Designing a minibinder for an addiction module antidote protein

This site mixes aromatic and other oily side chains with many acidic ones, spread over helices and loops. A binder has to cover the oily patches while giving the nearby charges either partners or access to water. The target is an addiction module antidote protein from Pseudomonadota, and the binder is a helical minibinder of 85 residues.

Target sequence: MAKVELIPFDPAEELDTPEGIAEFLAAAFETGDSAYIVHAIGVAAKAKGMTDIAEKTGLNRQSLYRAFSEKGNPQLDTVIKVLSAFGVDLSAKLHQPENHHDSHPA

Starting binder: NRYGFTPFQIYLLGMEALAFAIAFIRAASRGKKEFAREARKKFIKAFKFFHMDGLGLSEEEVNKLLKEELKEMEEEVEKIIKEQQ

Backbone model:
Amino acid sequence: MAKVELIPFDPAEELDTPEGIAEFLAAAFETGDSAYIVHAIGVAAKAKGMTDIAEKTGLNRQSLYRAFSEKGNPQLDTVIKVLSAFGVDLSAKLHQPENHHDSHPA
Amino acid sequence: NRYGFTPFQIYLLGMEALAFAIAFIRAASRGKKEFAREARKKFIKAFKFFHMDGLGLSEEEVNKLLKEELKEMEEEVEKIIKEQQ
């Protein structure tokens, strides 16, 4: 299920560093889309190493996969714990009405 | 939909392209040239995948859309840089 499945390339391939992960997630947060944001956090967690994230968050790997799956709706506490494991802070930004829509699904 | 993508997967492809456009604008406007270069590459791949393989558009149609979108992204970078001065 690698190159041609859900995401045809690995967006986290060059996100080994905390800075890379932070930049990826910051961009995801700016989309303002909760489903994508949850997905992006899951991608970053997988790239970082699910075992390591599980240890730092106190969750088992299966619980992490479920929380950040298509059907997942992680609690905010879970999100914050996972972000902390990346070295990423949650913050707020004033919404800007300009968009960089390419072509939204649906 | 050549790959049998679900509607949710197609949605994620579109959001991925948007996220990399944002990543490019952030990196380029802040002088982070390596991140900007990579984000632009990933944007192009995600954009093409979404429109061609997700939505079934021809490569020619998508290249026209891509050219316009890249121009808008560069204009946004220039706008942000001017606002910082």

All structures here are computed, and each change in binding reflects how a prediction model rates the variant's interface, with nothing measured. Substitutions are always in the binder, and each round is built on and compared with the template, the best design so far.

1. What does Y3L+Y11V+A46I+E69R do? Y11 hydrogen-bonds to and packs against target D33, while the other three touch the target faintly at most. Result: The variant is predicted to bind far worse, and no reliable complex emerges. Valine cannot make the tyrosine's hydrogen bond, a plausible cost, though any of the four could contribute.

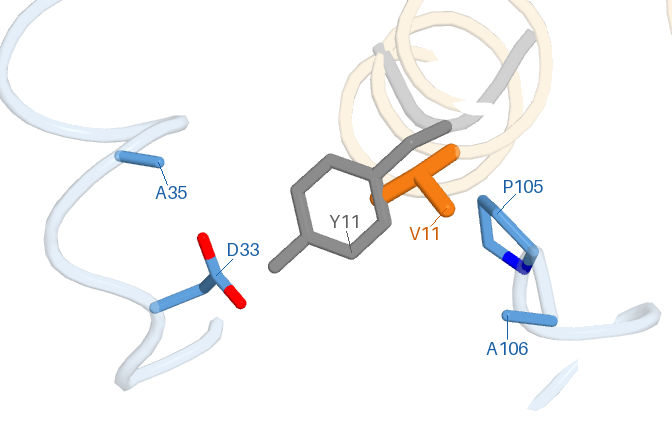
Y11V overlaid on the template's pose near target D33 and A35, with the old side chain gray, the new one orange and target residues blue. Only one of the repeated predictions is pictured each time, with dashes for its possible hydrogen bonds; the text follows the consensus of the predictions, so the two can differ.

2. How does I22V fare? I22, in the first helix, rests against target A27, E30 and T31. Result: Removing one carbon is predicted to weaken binding greatly, leaving the pose uncertain. Valine may be too short to reach that target helix.

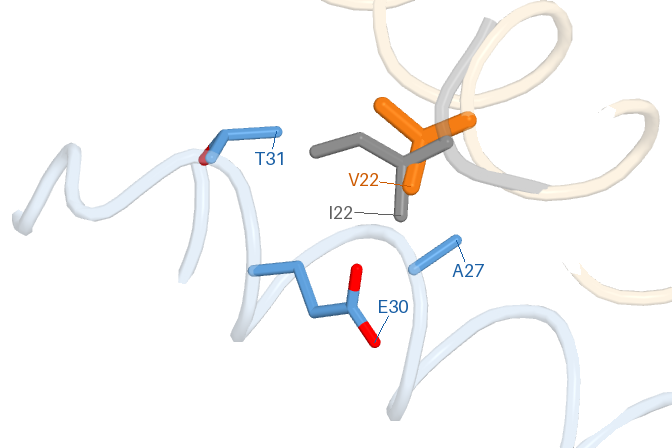
I22V beside target A27, E30 and T31.

3. What happens with L12F? L12 packs against target Y36 and H39. Result: This is a much poorer predicted binder, with no dependable placement. A rigid ring probably fits badly in the space leucine occupies.

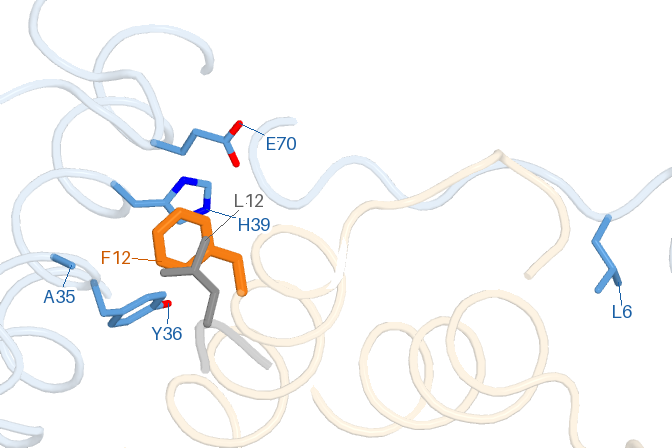
L12F with target A35, Y36 and H39.

4. What comes of I10L+F20L+R26Y+K45S? F20 contacts target F9, P11 and F24, R26 forms salt bridges with target E23 and E30, and K45 lies against target F9. I10 has no steady contact. Result: Predicted binding falls sharply, and the model cannot settle on a pose. Giving up an aromatic ring and two positive charges may be too much at once.

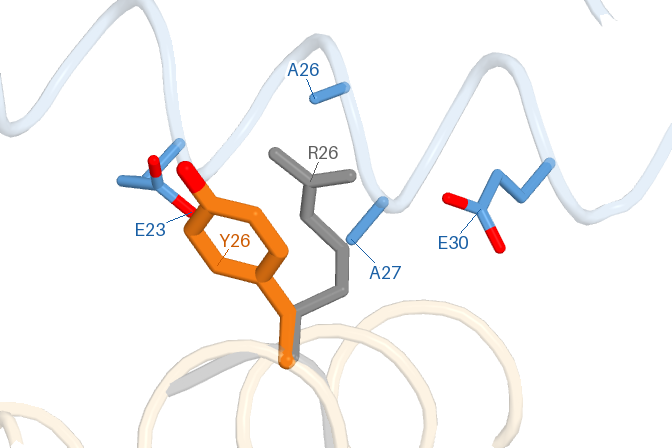
R26Y overlaid on the template's pose near target E23 and E30.

5. What is the effect of A23V+K79R? A23 only grazes target A27, and K79 sits off the interface in the third helix. Result: The pair is predicted to boost binding and becomes the template. V23 packs against target E23, while R79 stays clear. The pose shifts: binder E16 gains a hydrogen bond to target H39 and binder A19 meets target F24, though some packing on target T31, D33 and Y36 is lost. Valine's extra bulk is the likelier cause, but it is not tested alone.

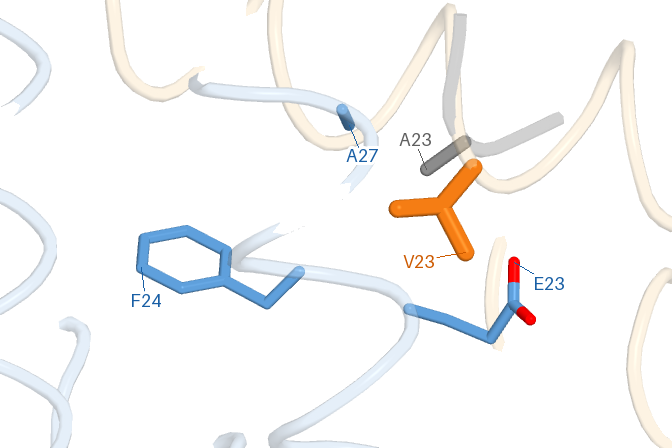
A23V among target E23, F24 and A27.

6. How does Y3F+F20Y+K45F+F50Q compare? Y3 touches target L6, F20 contacts target E14, L15 and F24, and F50 meets target A106. K45 packs on target F9 and pairs with target E14. Result: The set is predicted to bind much worse and yields no trustworthy pose. A hydroxyl in the largely oily surroundings of F20 and the loss of K45's salt bridge are both suspects.

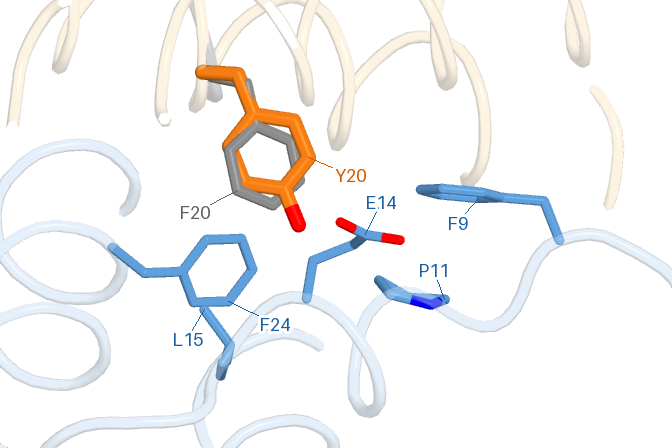
F20Y overlaid on the template's pose near target F9, L15 and F24.

7. What about Y3F alone? Y3 lies in the binder's opening loop, against target L6. Result: Predicted binding is essentially unchanged, so the template stays. F3 packs on target P8 instead. The hydroxyl seems dispensable, which points to the other substitutions for the loss in round 6.

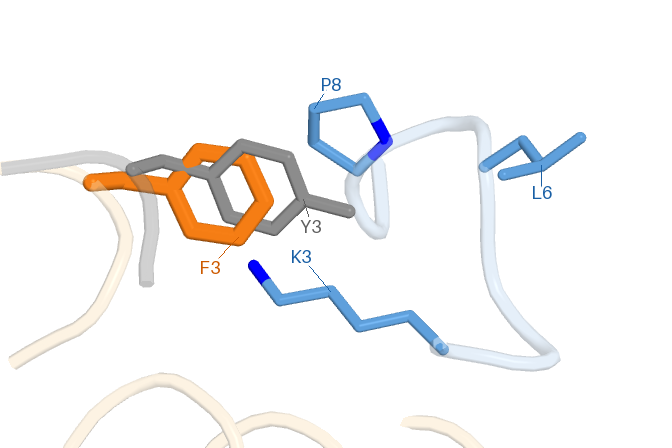
Y3F near target L6 and P8.

8. What does K42E do? K42, in the second helix, packs against target E14 and hydrogen-bonds to its backbone. Result: The charge reversal is predicted to diminish binding severely, with no convincing complex. Glutamate cannot donate that hydrogen bond and is probably repelled by target E14 and D16.

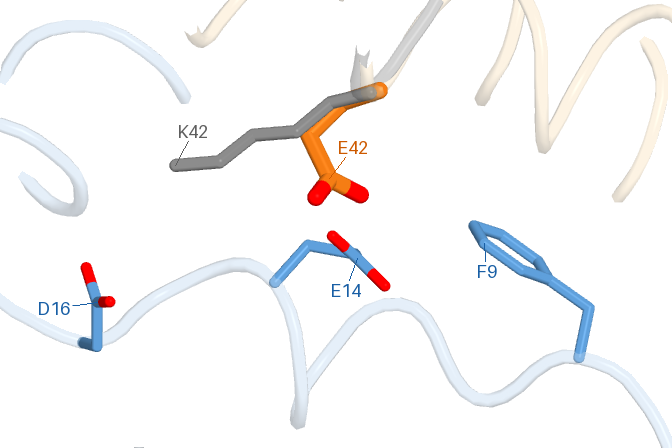
K42E overlaid on the template's pose near target E14 and D16.

9. What follows from E16Y+F35M+K42M+H51S? Binder E16 packs on target P11 and Y36 and hydrogen-bonds to target Y36 and H39. F35 covers target E19, G20 and E23, K42 holds target E14, and H51 has no steady partner. Result: This is a far poorer predicted binder whose pose is unresolved. Tyrosine may crowd position 16, and methionine cannot replace lysine's hydrogen bond, but the effects are inseparable here.

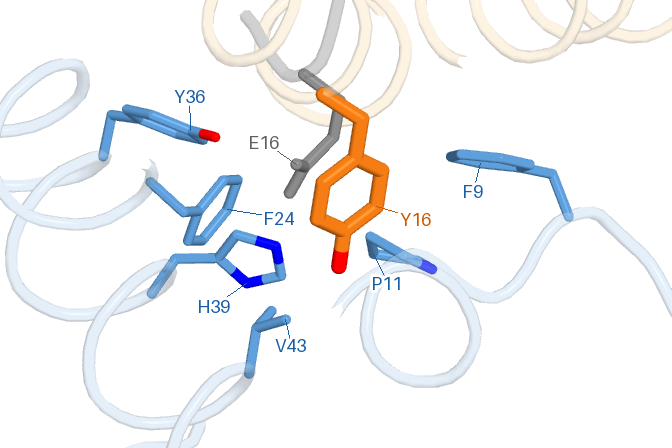
E16Y overlaid on the template's pose near target P11, Y36 and H39.

10. How does E16D fare? It shortens the binder glutamate that touches target P11 and hydrogen-bonds to target Y36 and H39. Result: The substitution is predicted to strengthen binding and is carried forward. Aspartate keeps both hydrogen bonds and the P11 contact, but no longer packs on Y36. A shorter, less flexible acid may make the same bonds with less strain.

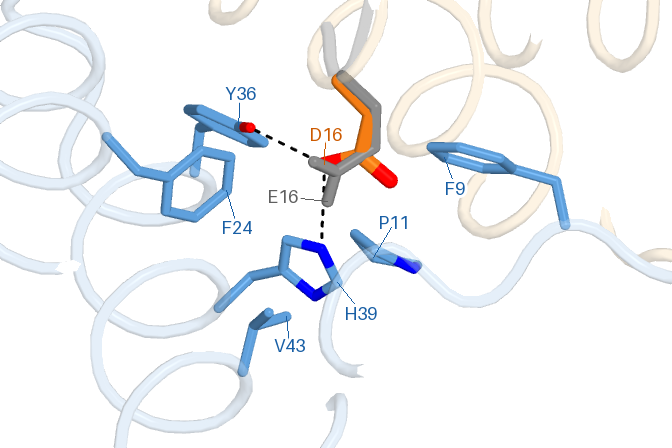
E16D with target P11, Y36 and H39.

11. What happens with F8I+L12R+F20Y+F49A? F8 contacts target A35 and E70, L12 target H39, F20 target F9, E14, L15 and F24, and F49 target P8 and F9. Result: The variant is predicted to bind far worse. R12 still meets H39, but I8 keeps only E70, Y20 keeps only F24, and A49 scarcely reaches the target. Binder D16 also loses its bond to target H39. Thinner hydrophobic packing is the likely explanation.

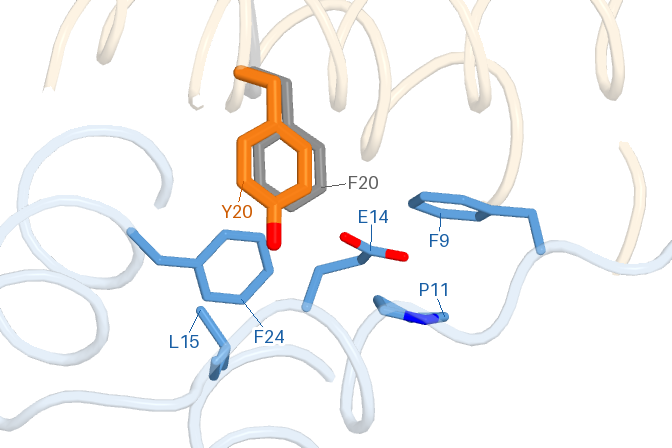
F20Y among target F9, E14, L15 and F24.

12. What is the effect of M15R+R26S+F35Q+D53A? M15 packs on target T31 and Y36. R26 pairs with target E23 and E30 but lies near the positive target K93. F35 covers target E19, G20 and E23, and D53 brushes target L6. Result: Predicted binding holds about level, and the template is retained. R15 forms a salt bridge with target D33, and binder F49 and M52 pick up target L6, while S26 and Q35 largely let go. Gains and losses may cancel.

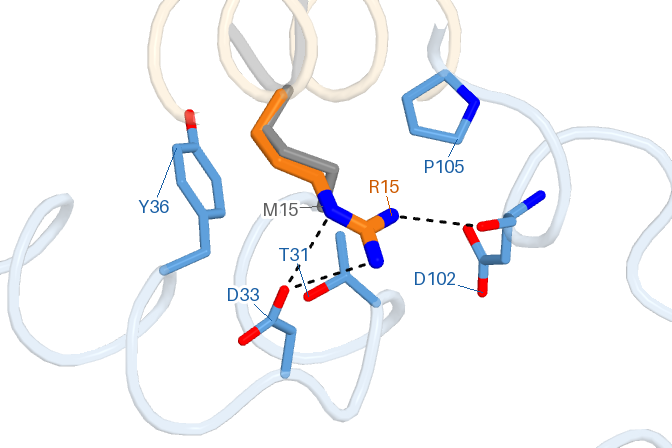
M15R near target T31, D33 and Y36.

13. What comes of I22K+R26K+A39N+E72R? I22 now touches only target A27, and R26 bridges target E23 and E30 close to target K93. A39 and E72 make no steady contacts. Result: This is a better predicted binder and the new template. K22 keeps the A27 contact and pairs with E30, while K26 pairs with E23 and no longer crowds K93. N39 and R72 stay off the target. One lysine for each acid plausibly helps, and lysine has the reach that valine lacks at position 22, though no substitution is isolated.

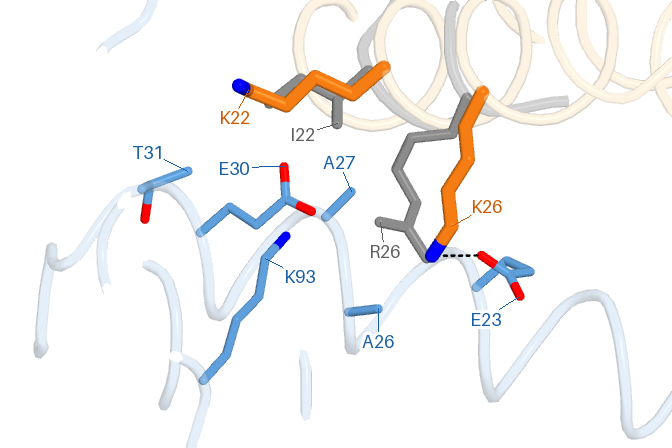
R26K and I22K with target E23, A27, E30 and K93.

14. How does L12M+K42Q compare? L12 packs against target Y36 and H39. K42 packs on target E14, bonds to its backbone and forms a salt bridge with target D16. Result: The pair is predicted to weaken binding. M12 adds a contact with target A35, which binder F8 loses. Q42 keeps the E14 contacts but not the salt bridge. The missing charge may matter, in line with round 8, although methionine could share the cost.

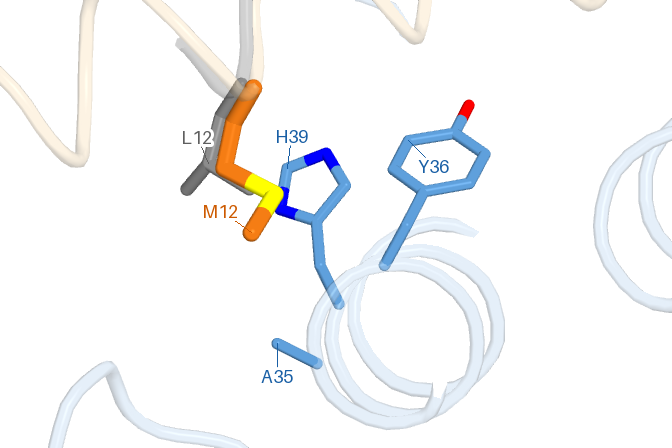
L12M beside target A35, Y36 and H39.

15. What does F8I+A19L+R30K+F49W do? F8 contacts target A35 and E70, A19 sits against target F24 and Y36, R30 skims target E23, and F49 lies on target I7, P8 and F9. Result: Binding is predicted to be much worse. L19 additionally reaches target A27 and A28, but the pose shifts, I8 and K30 lose touch, and W49 loses I7. The bulkier leucine may push the first helix out of place, since binder Y11 and M15 also lose contacts.

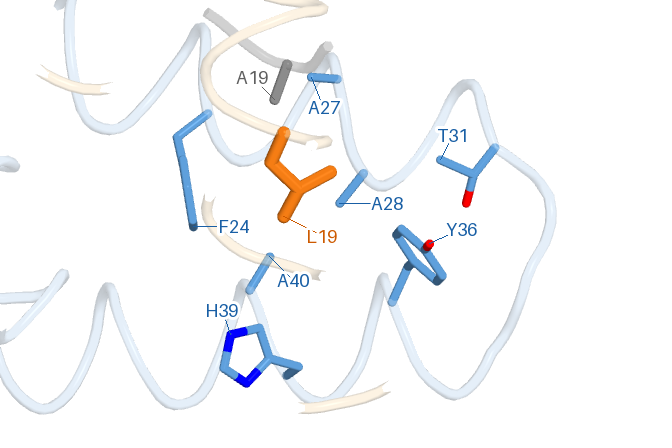
A19L among target F24, A27, A28 and Y36.

16. What happens with Q9N? Q9, in the first helix, makes only glancing contact with target E70. Result: The variant is predicted to bind about as well, and is not adopted. N9 is equally peripheral, and binder Y11 loses its packing on target D33 without evident cost.

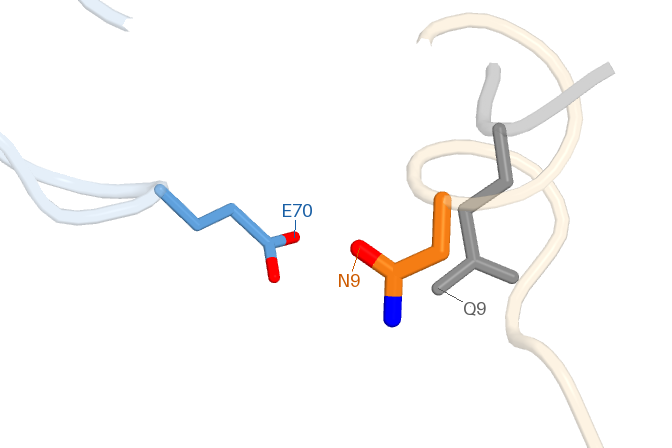
Q9N near target E70.

17. How does Q9D fare? It replaces the same glutamine, at the fringe of target E70, with an acid. Result: Predicted binding is again similar, and the template stands. D9 has no steady contact, and binder F49 slips off target I7. Position 9 probably lies too far out for its charge to matter much.

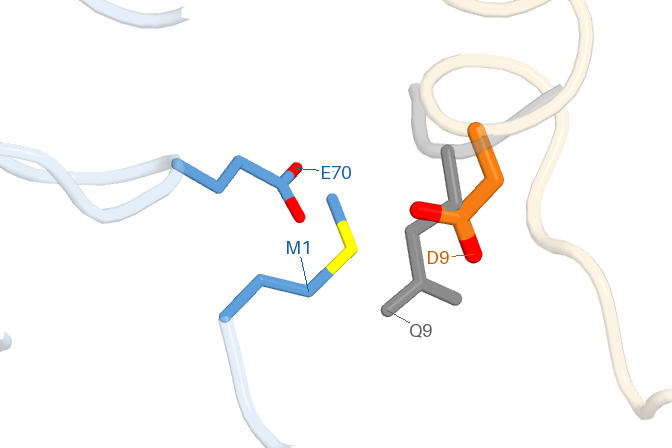
Q9D with target M1 and E70.

The best design comes from round 13 and carries E16D+I22K+A23V+R26K+A39N+E72R+K79R. It is predicted to bind far better than the start, and its interface is modelled with confidence.

Final binder: NRYGFTPFQIYLLGMDALAFAKVFIKAASRGKKEFARENRKKFIKAFKFFHMDGLGLSEEEVNKLLKEELKRMEEEVERIIKEQQ

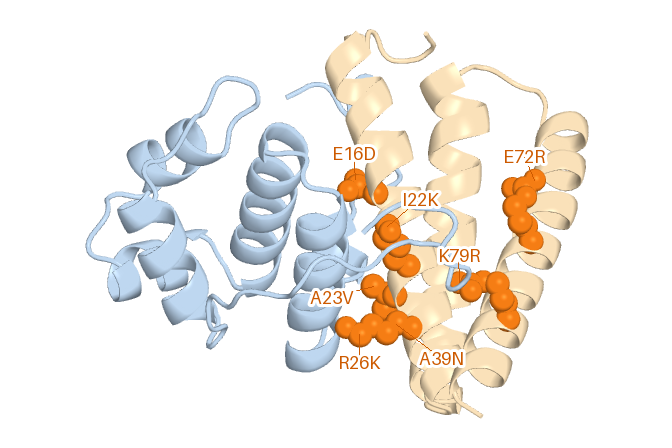
The whole final complex, with the target pale blue, the binder pale orange and side chains that differ from the start as orange spheres.

The predictions favor a closely fitted hydrophobic center. Binder L12 and A19 meet target Y36, F20 meets target F9, L15 and F24, and F8, V23 and F49 extend the packing. Within it, they favor a short acid at binder position 16, hydrogen-bonded to target Y36 and H39. Around it, they favor long, positive side chains: binder K22 for target E30, K26 for target E23, K42 for target D16 and K45 for target E14. Binder positions 3 and 9 tolerate the small changes tried.

The clearest things to avoid, each predicted on its own to weaken binding greatly, are phenylalanine at binder position 12, valine at 22 and glutamate at 42. Replacing F8, F20 or F49, or enlarging A19, also looks unfavorable, though that evidence comes only from combined substitutions.